User: The target is a DNA-binding protein from Bacteroidales, and the site spans several helices and an N-terminal strand.

Target sequence: MKKMIKIESGSFAALVRSYKKSLNMLAVLQHICQENDVALSMLPDEVCELINLDPAEIEKRRLSGRLRFAEEENGTKHYSIVDIINLKDSIDWKVINKQVESLSFEEKE

Starting minibinder, 63 residues: PPSGRPPSVLEKRLREAARRVPNPEHRALAERRVDTIYGDPHVHRMESILRALQRGEIPLEVQ

Predicted structure:
Amino acid sequence: MKKMIKIESGSFAALVRSYKKSLNMLAVLQHICQENDVALSMLPDEVCELINLDPAEIEKRRLSGRLRFAEEENGTKHYSIVDIINLKDSIDWKVINKQVESLSFEEKE
Amino acid sequence: PPSGRPPSVLEKRLREAARRVPNPEHRALAERRVDTIYGDPHVHRMESILRALQRGEIPLEVQ
């Protein structure tokens, strides 16, 4: 038996809506933390775990200015969680759209 | 039957940050926001699906 995640289209739409709402609510939380001078940052290993990108891809984005960071005295970098959330949102939407497009294209063919 | 799920690294960092908010009213609001986000089983289900798709481990079929 082939393992597969099976989900009804209406149920999937509800999951996507809740997920998008959660990402918007994170922006509110970030503003509260900023207002109170609470830092929101992640270590490189944590970013890779969260987004499933190679460390080289993270470094590429850091160097291009797409991921803001601060550096500790030992050279360890801490990435802006706001930028990490925006990156994750972008990647998640690409994955979702690719899945939907793949199914639609196969049906037409 | 359902089993507990470990918090993601993002949930952990956000909750730790919310707990560090010094103003008690703002802290309560921040902690409530984290609870609202991660108390939603749809959020956890969607994160699990996305992780599986991104790693190529288990395909998704939307009916």

How do they meet?

Model: Three binder helices cover a largely hydrophobic surface, while the binder's C-terminal strand pairs with the target's strand. All structures and effects here are computed, and none is confirmed by experiment. Each step mutates the incumbent, the best binder so far, and is compared with it.

User: What happens with V9N, A17P and L60S?

Model: V9 touches target M42, E46 and L50; A17 meets target L40; L60 contacts target I5, F12 and Q99. Predicted affinity falls steeply, and no reliable pose emerges. Lost hydrophobic contact and a helix-breaking proline could both contribute.

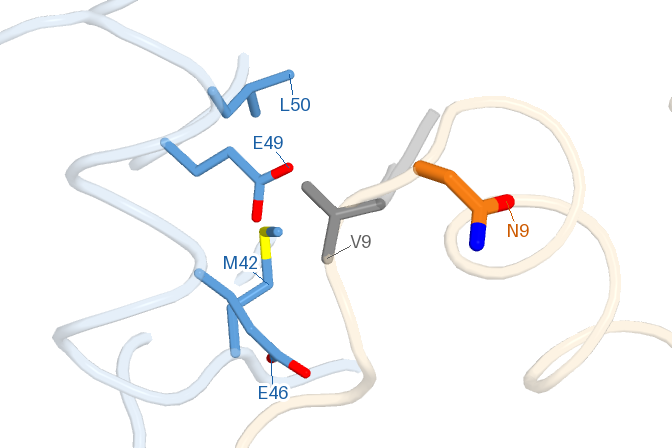
Binder V9N, with the old side chain gray, the new orange, and target M42, E46 and L50 blue. These views use one predicted model apiece and draw its polar contacts as dashes; some don't hold up in repeat predictions, and the text doesn't count them.

User: And E47D with L60Y?

Model: E47 grazes target Y19 and K88, while L60 sits against target I5, F12 and Q99. Computed binding goes down. D47 forms a salt bridge with target K88, but Y60 has no stable partner, suggesting that tyrosine fits leucine's niche poorly.

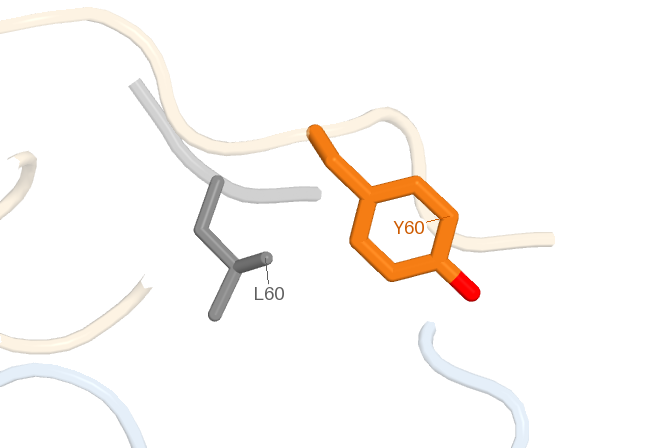
Binder L60Y, with the old and new binders overlaid.

User: What about L10M and I58F?

Model: L10 contacts target L50 and I81; I58 contacts target M4 and I5. Predicted affinity holds level. M10 adds target M42 and I85, and F58 trades target M4 for K3, apparently exchanging comparable hydrophobic packing.

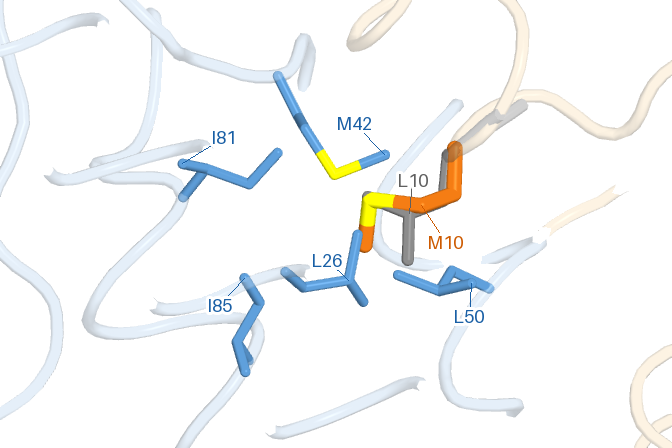
Binder L10M among target M42, L50, I81 and I85.

User: How do H42S, I49Y and E61L fare?

Model: H42 hydrogen-bonds to target S18, I49 touches target I5, and E61 pairs with the backbone of target I5 and I7. The variant comes out behind in the prediction. Its pose is too uncertain to show why.

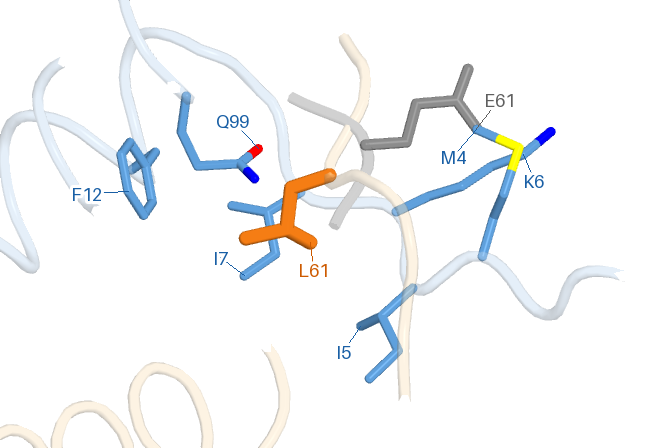
Binder E61L beside target M4, I5, K6 and I7.

User: What do V9L, R20L and R33K do?

Model: V9 meets target M42, E46 and L50, R20 contacts target V38 and A39, and R33 skims target M25 and V28. Computed binding hardly moves. L9 keeps only target E46 and L20 only V38, losses that K33 may offset against target M25.

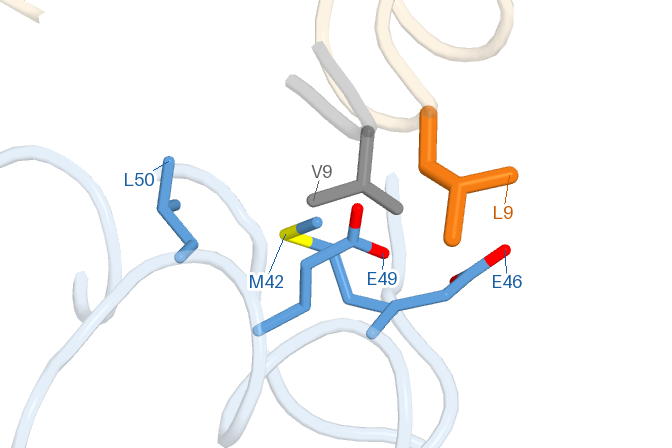
Binder V9L near target M42, E46 and L50.

User: And L10E, Q54H and E61R?

Model: L10 rests on target L50 and I81, Q54 hydrogen-bonds to target D92, and E61 lies along the target strand. Computed binding goes down sharply, leaving no trustworthy pose. Burying a charge at position 10 is one plausible cause.

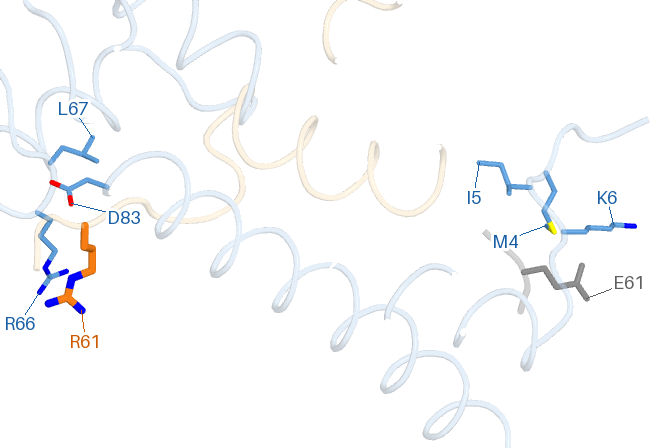
Binder E61R with target M4, I5 and K6.

User: What comes of L14I and A30V?

Model: L14 touches target L26 and L29; A30 scarcely reaches target L29 and I32. The prediction is roughly a tie. I14 exchanges target L29 for L40 while V30 engages target L29 and I32, so packing seems merely redistributed.

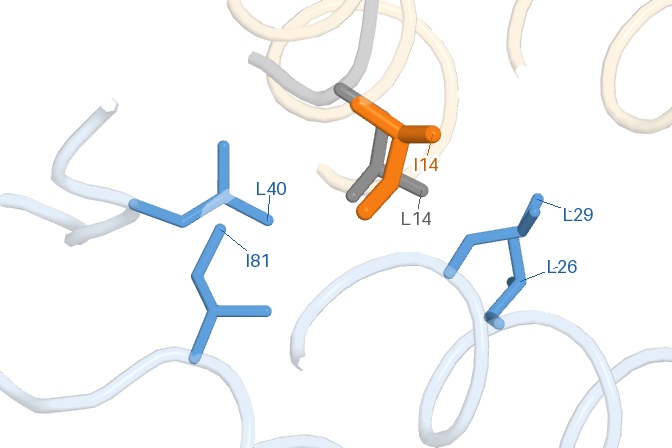
Binder L14I among target L26, L29 and L40.

User: How about A17S with E61Q?

Model: A17, in the first helix, touches target L40; E61, in the strand, touches target M4. Predicted affinity rises, making this the incumbent. S17 makes only faint contact, while Q61 retains the backbone pairing and adds target L103. That extra packing may help, though neither mutation is tested alone.

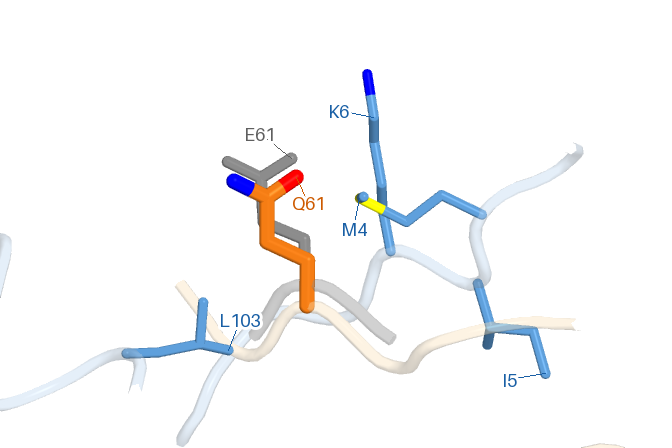
Binder E61Q beside target M4, K6 and L103.

User: What about P22K and A30F?

Model: P22, in a loop, touches target N36, and A30 brushes target L29 and I32. Computed binding stays about level. F30 covers both and target C33, perhaps balancing K22's looser contact with target N36.

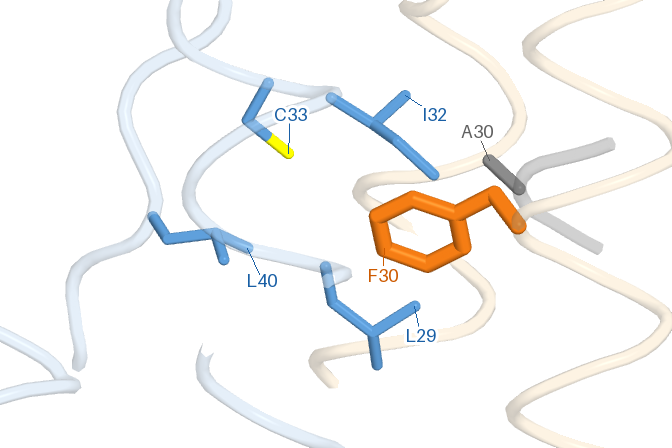
Binder A30F near target L29, I32 and C33.

User: And V34W with Q61W?

Model: V34 grazes target L29; Q61 contacts target M4 and L103. The pair comes out behind in the prediction. W34 gains nothing, W61 swaps target L103 for K6, and binder V9 loses target M42 and L50. The added bulk may shift the first helix.

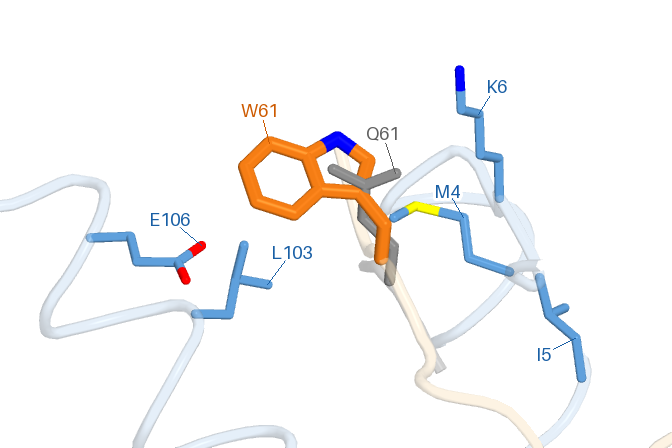
Binder Q61W with target M4, K6 and L103.

User: What follows from L10G, H26M and L60S?

Model: L10 touches target L50 and I85, H26 hydrogen-bonds to target N36, and L60 meets target I5 and F12. Predicted affinity falls far, with no dependable pose. Removing these leucines probably strips hydrophobic anchoring, and glycine may loosen the helix.

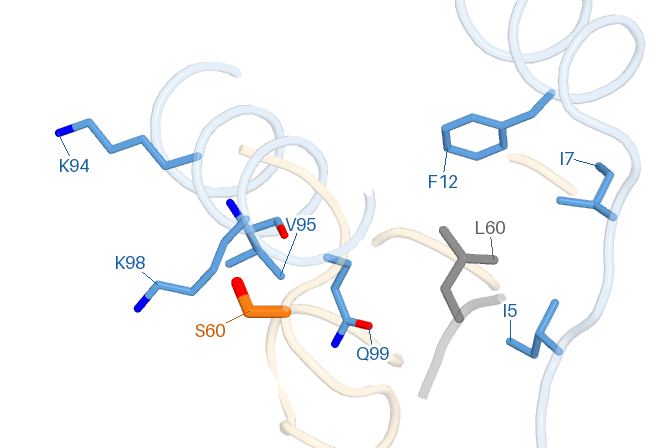
Binder L60S near target I5, F12 and Q99.

User: How do R33I and P59D do?

Model: R33 touches target V28; P59 contacts target M4 and pairs with target I5. Computed binding goes up, and both mutations join the incumbent. I33 nestles against target M25, V28 and L29. D59 forms a salt bridge with target K2, and backbone pairing extends to target K3. Either change could explain the gain, since isoleucine suits that nonpolar patch and replacing proline frees a backbone NH.

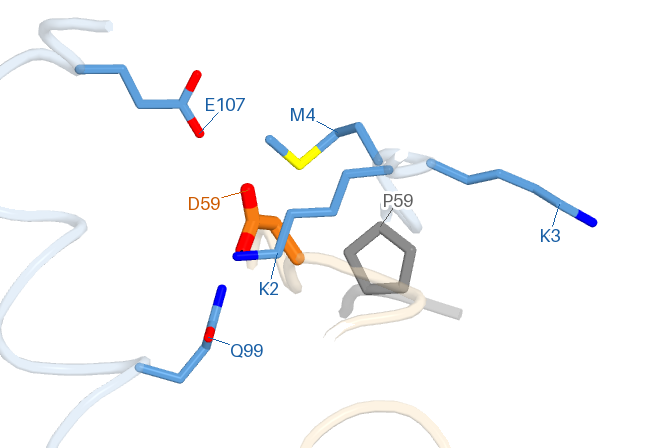
Binder P59D beside target K2, K3 and M4.

User: What about R20M and L60K?

Model: R20 touches target V38 and hydrogen-bonds to target A39; L60 lies among target I5, I7, F12 and Q99. Predicted affinity falls. M20 loses the hydrogen bond, and K60 only brushes target K2, probably because its charge suits the hydrophobic niche poorly.

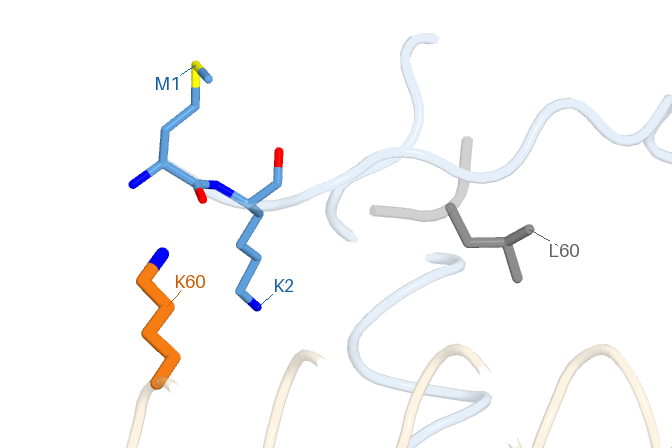
Binder L60K with target M1 and K2.

User: And I37V, Q61Y and V62F?

Model: I37 meets target S22, M25 and L26; Q61, target M4 and K6; V62, target S9, F12 and L103. Computed binding is essentially unchanged. V37 keeps its partners, Y61 loses target M4, and F62 trades target S9 for I7. Preserved backbone pairing may explain the tolerance.

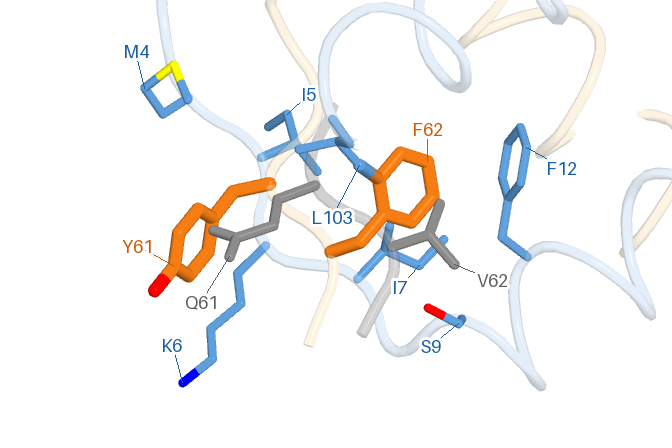
Binder V62F and Q61Y near target K6, I7 and F12.

User: What do I49W and D59E change?

Model: I49 skims target L15, and D59 pairs its charge with target K2. Predicted affinity stays put. E59 keeps the salt bridge, as expected of another acid, while W49 reaches target I5, I7 and L15. The contacts don't explain why this adds nothing.

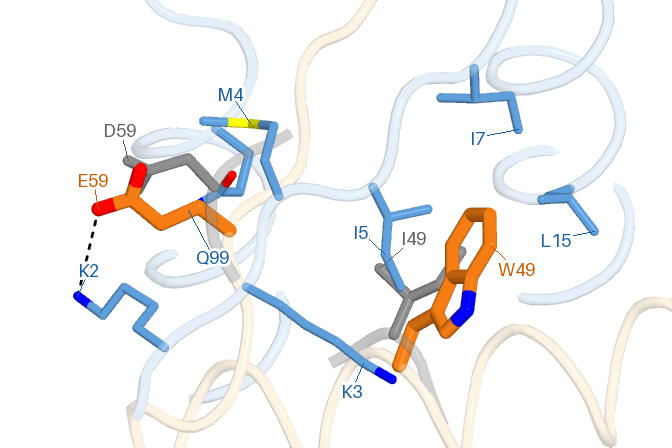
Binder D59E and I49W with target K2, I5, I7 and L15.

User: How about D40T and L60V?

Model: D40 grazes target S18; L60 contacts target I5, I7, F12 and Q99. Computed binding goes down. T40 has no lasting contact and V60 retains only target I7, suggesting that valine is too short despite being hydrophobic.

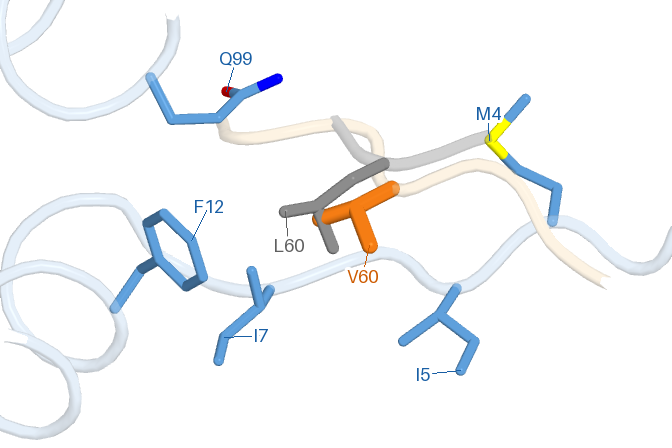
Binder L60V among target I5, I7, F12 and Q99.

User: And S17N, L29R and R55L?

Model: S17 lightly touches target V38, A39 and L40, binder L29 meets target I32, and R55 brushes target N52. Neither design leads in the prediction. N17, R29 and L55 rest on target L40, I32 and N52 respectively, so these positions appear permissive.

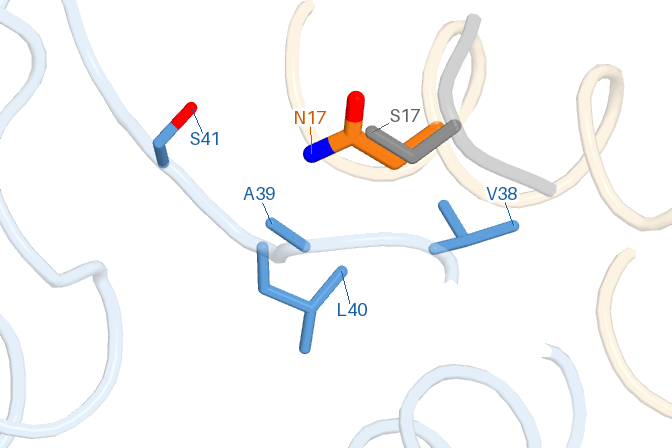
Binder S17N beside target V38, A39 and L40.

User: What happens with H26W, E57Y and D59F?

Model: H26 hydrogen-bonds to target N36, E57 pairs with target K3, and D59 bridges to target K2. Predicted affinity is about the same. The strand pairing persists, and W26 against target I32 and F59 against target K2 and M4 may compensate for the lost polar bonds.

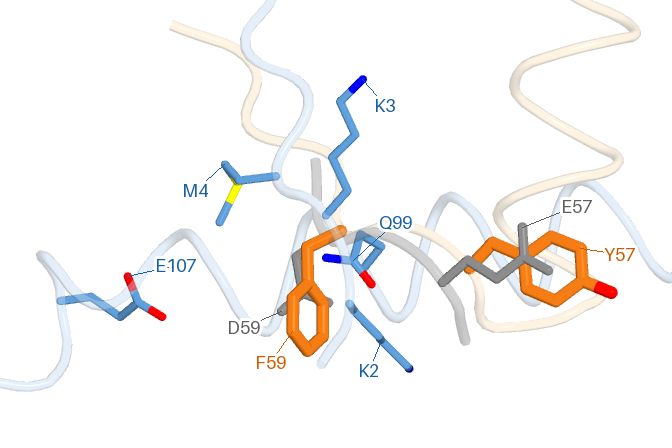
Binder D59F and E57Y near target K2, K3 and M4.

User: What about P1S, K12R and I58V?

Model: P1 and K12 have no consistent target partner; I58 touches target K3 and I5. This variant comes out ahead in the prediction and becomes the incumbent. V58 keeps the same partners, and S1 and R12 remain unengaged. Binder Q54 picks up target I91, but other contacts disappear, leaving the gain unexplained.

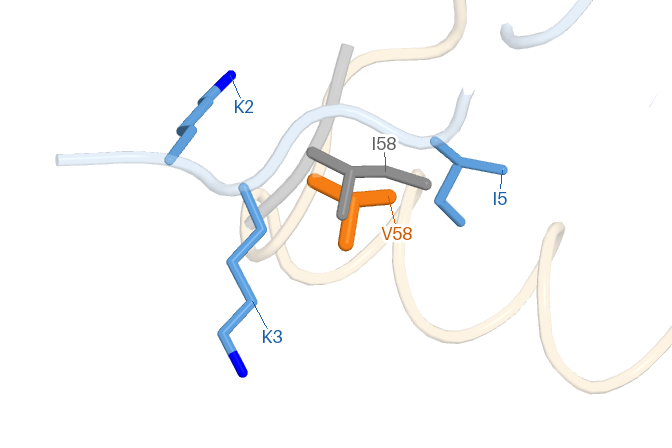
Binder I58V beside target K2, K3 and I5.

User: Which design is best overall?

Model: That incumbent, carrying P1S, K12R, A17S, R33I, I58V, P59D and E61Q. Its predicted affinity is far above the start's, and its interface is confidently modelled.

Final sequence: SPSGRPPSVLERRLRESARRVPNPEHRALAERIVDTIYGDPHVHRMESILRALQRGEVDLQVQ

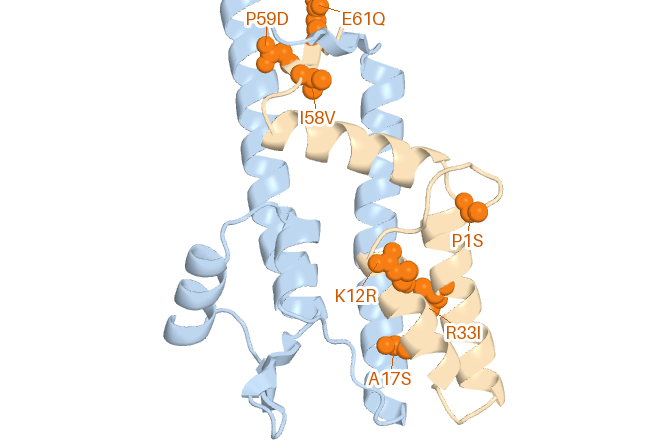
The final complex, with the target pale blue, the binder pale orange and mutated side chains as orange spheres.

User: What does this target want from a binder?

Model: The predictions favor a binder strand paired with target K3, I5 and I7, with leucine at position 60 against target I5 and F12. They favor Q61 and an acid at 59 facing target K2, although that salt bridge appears replaceable.

On the binder's helices, they favor hydrophobic side chains at 10, 14, 33 and 37, covering target M25, L26, L29 and L50. Binder M46 and L50 cover target Y19 and I96, though neither is varied. Binder R13, H42 and Q54 supply polar bonds to target E46, S18 and D92.

Above all, the predictions discourage replacing L60: every variant with serine, tyrosine, lysine or valine there comes out behind. Charge or glycine at 10, proline within the first helix, and tryptophans at both 34 and 61 also look unfavorable. Because the mutations come in groups, these individual preferences remain inferences.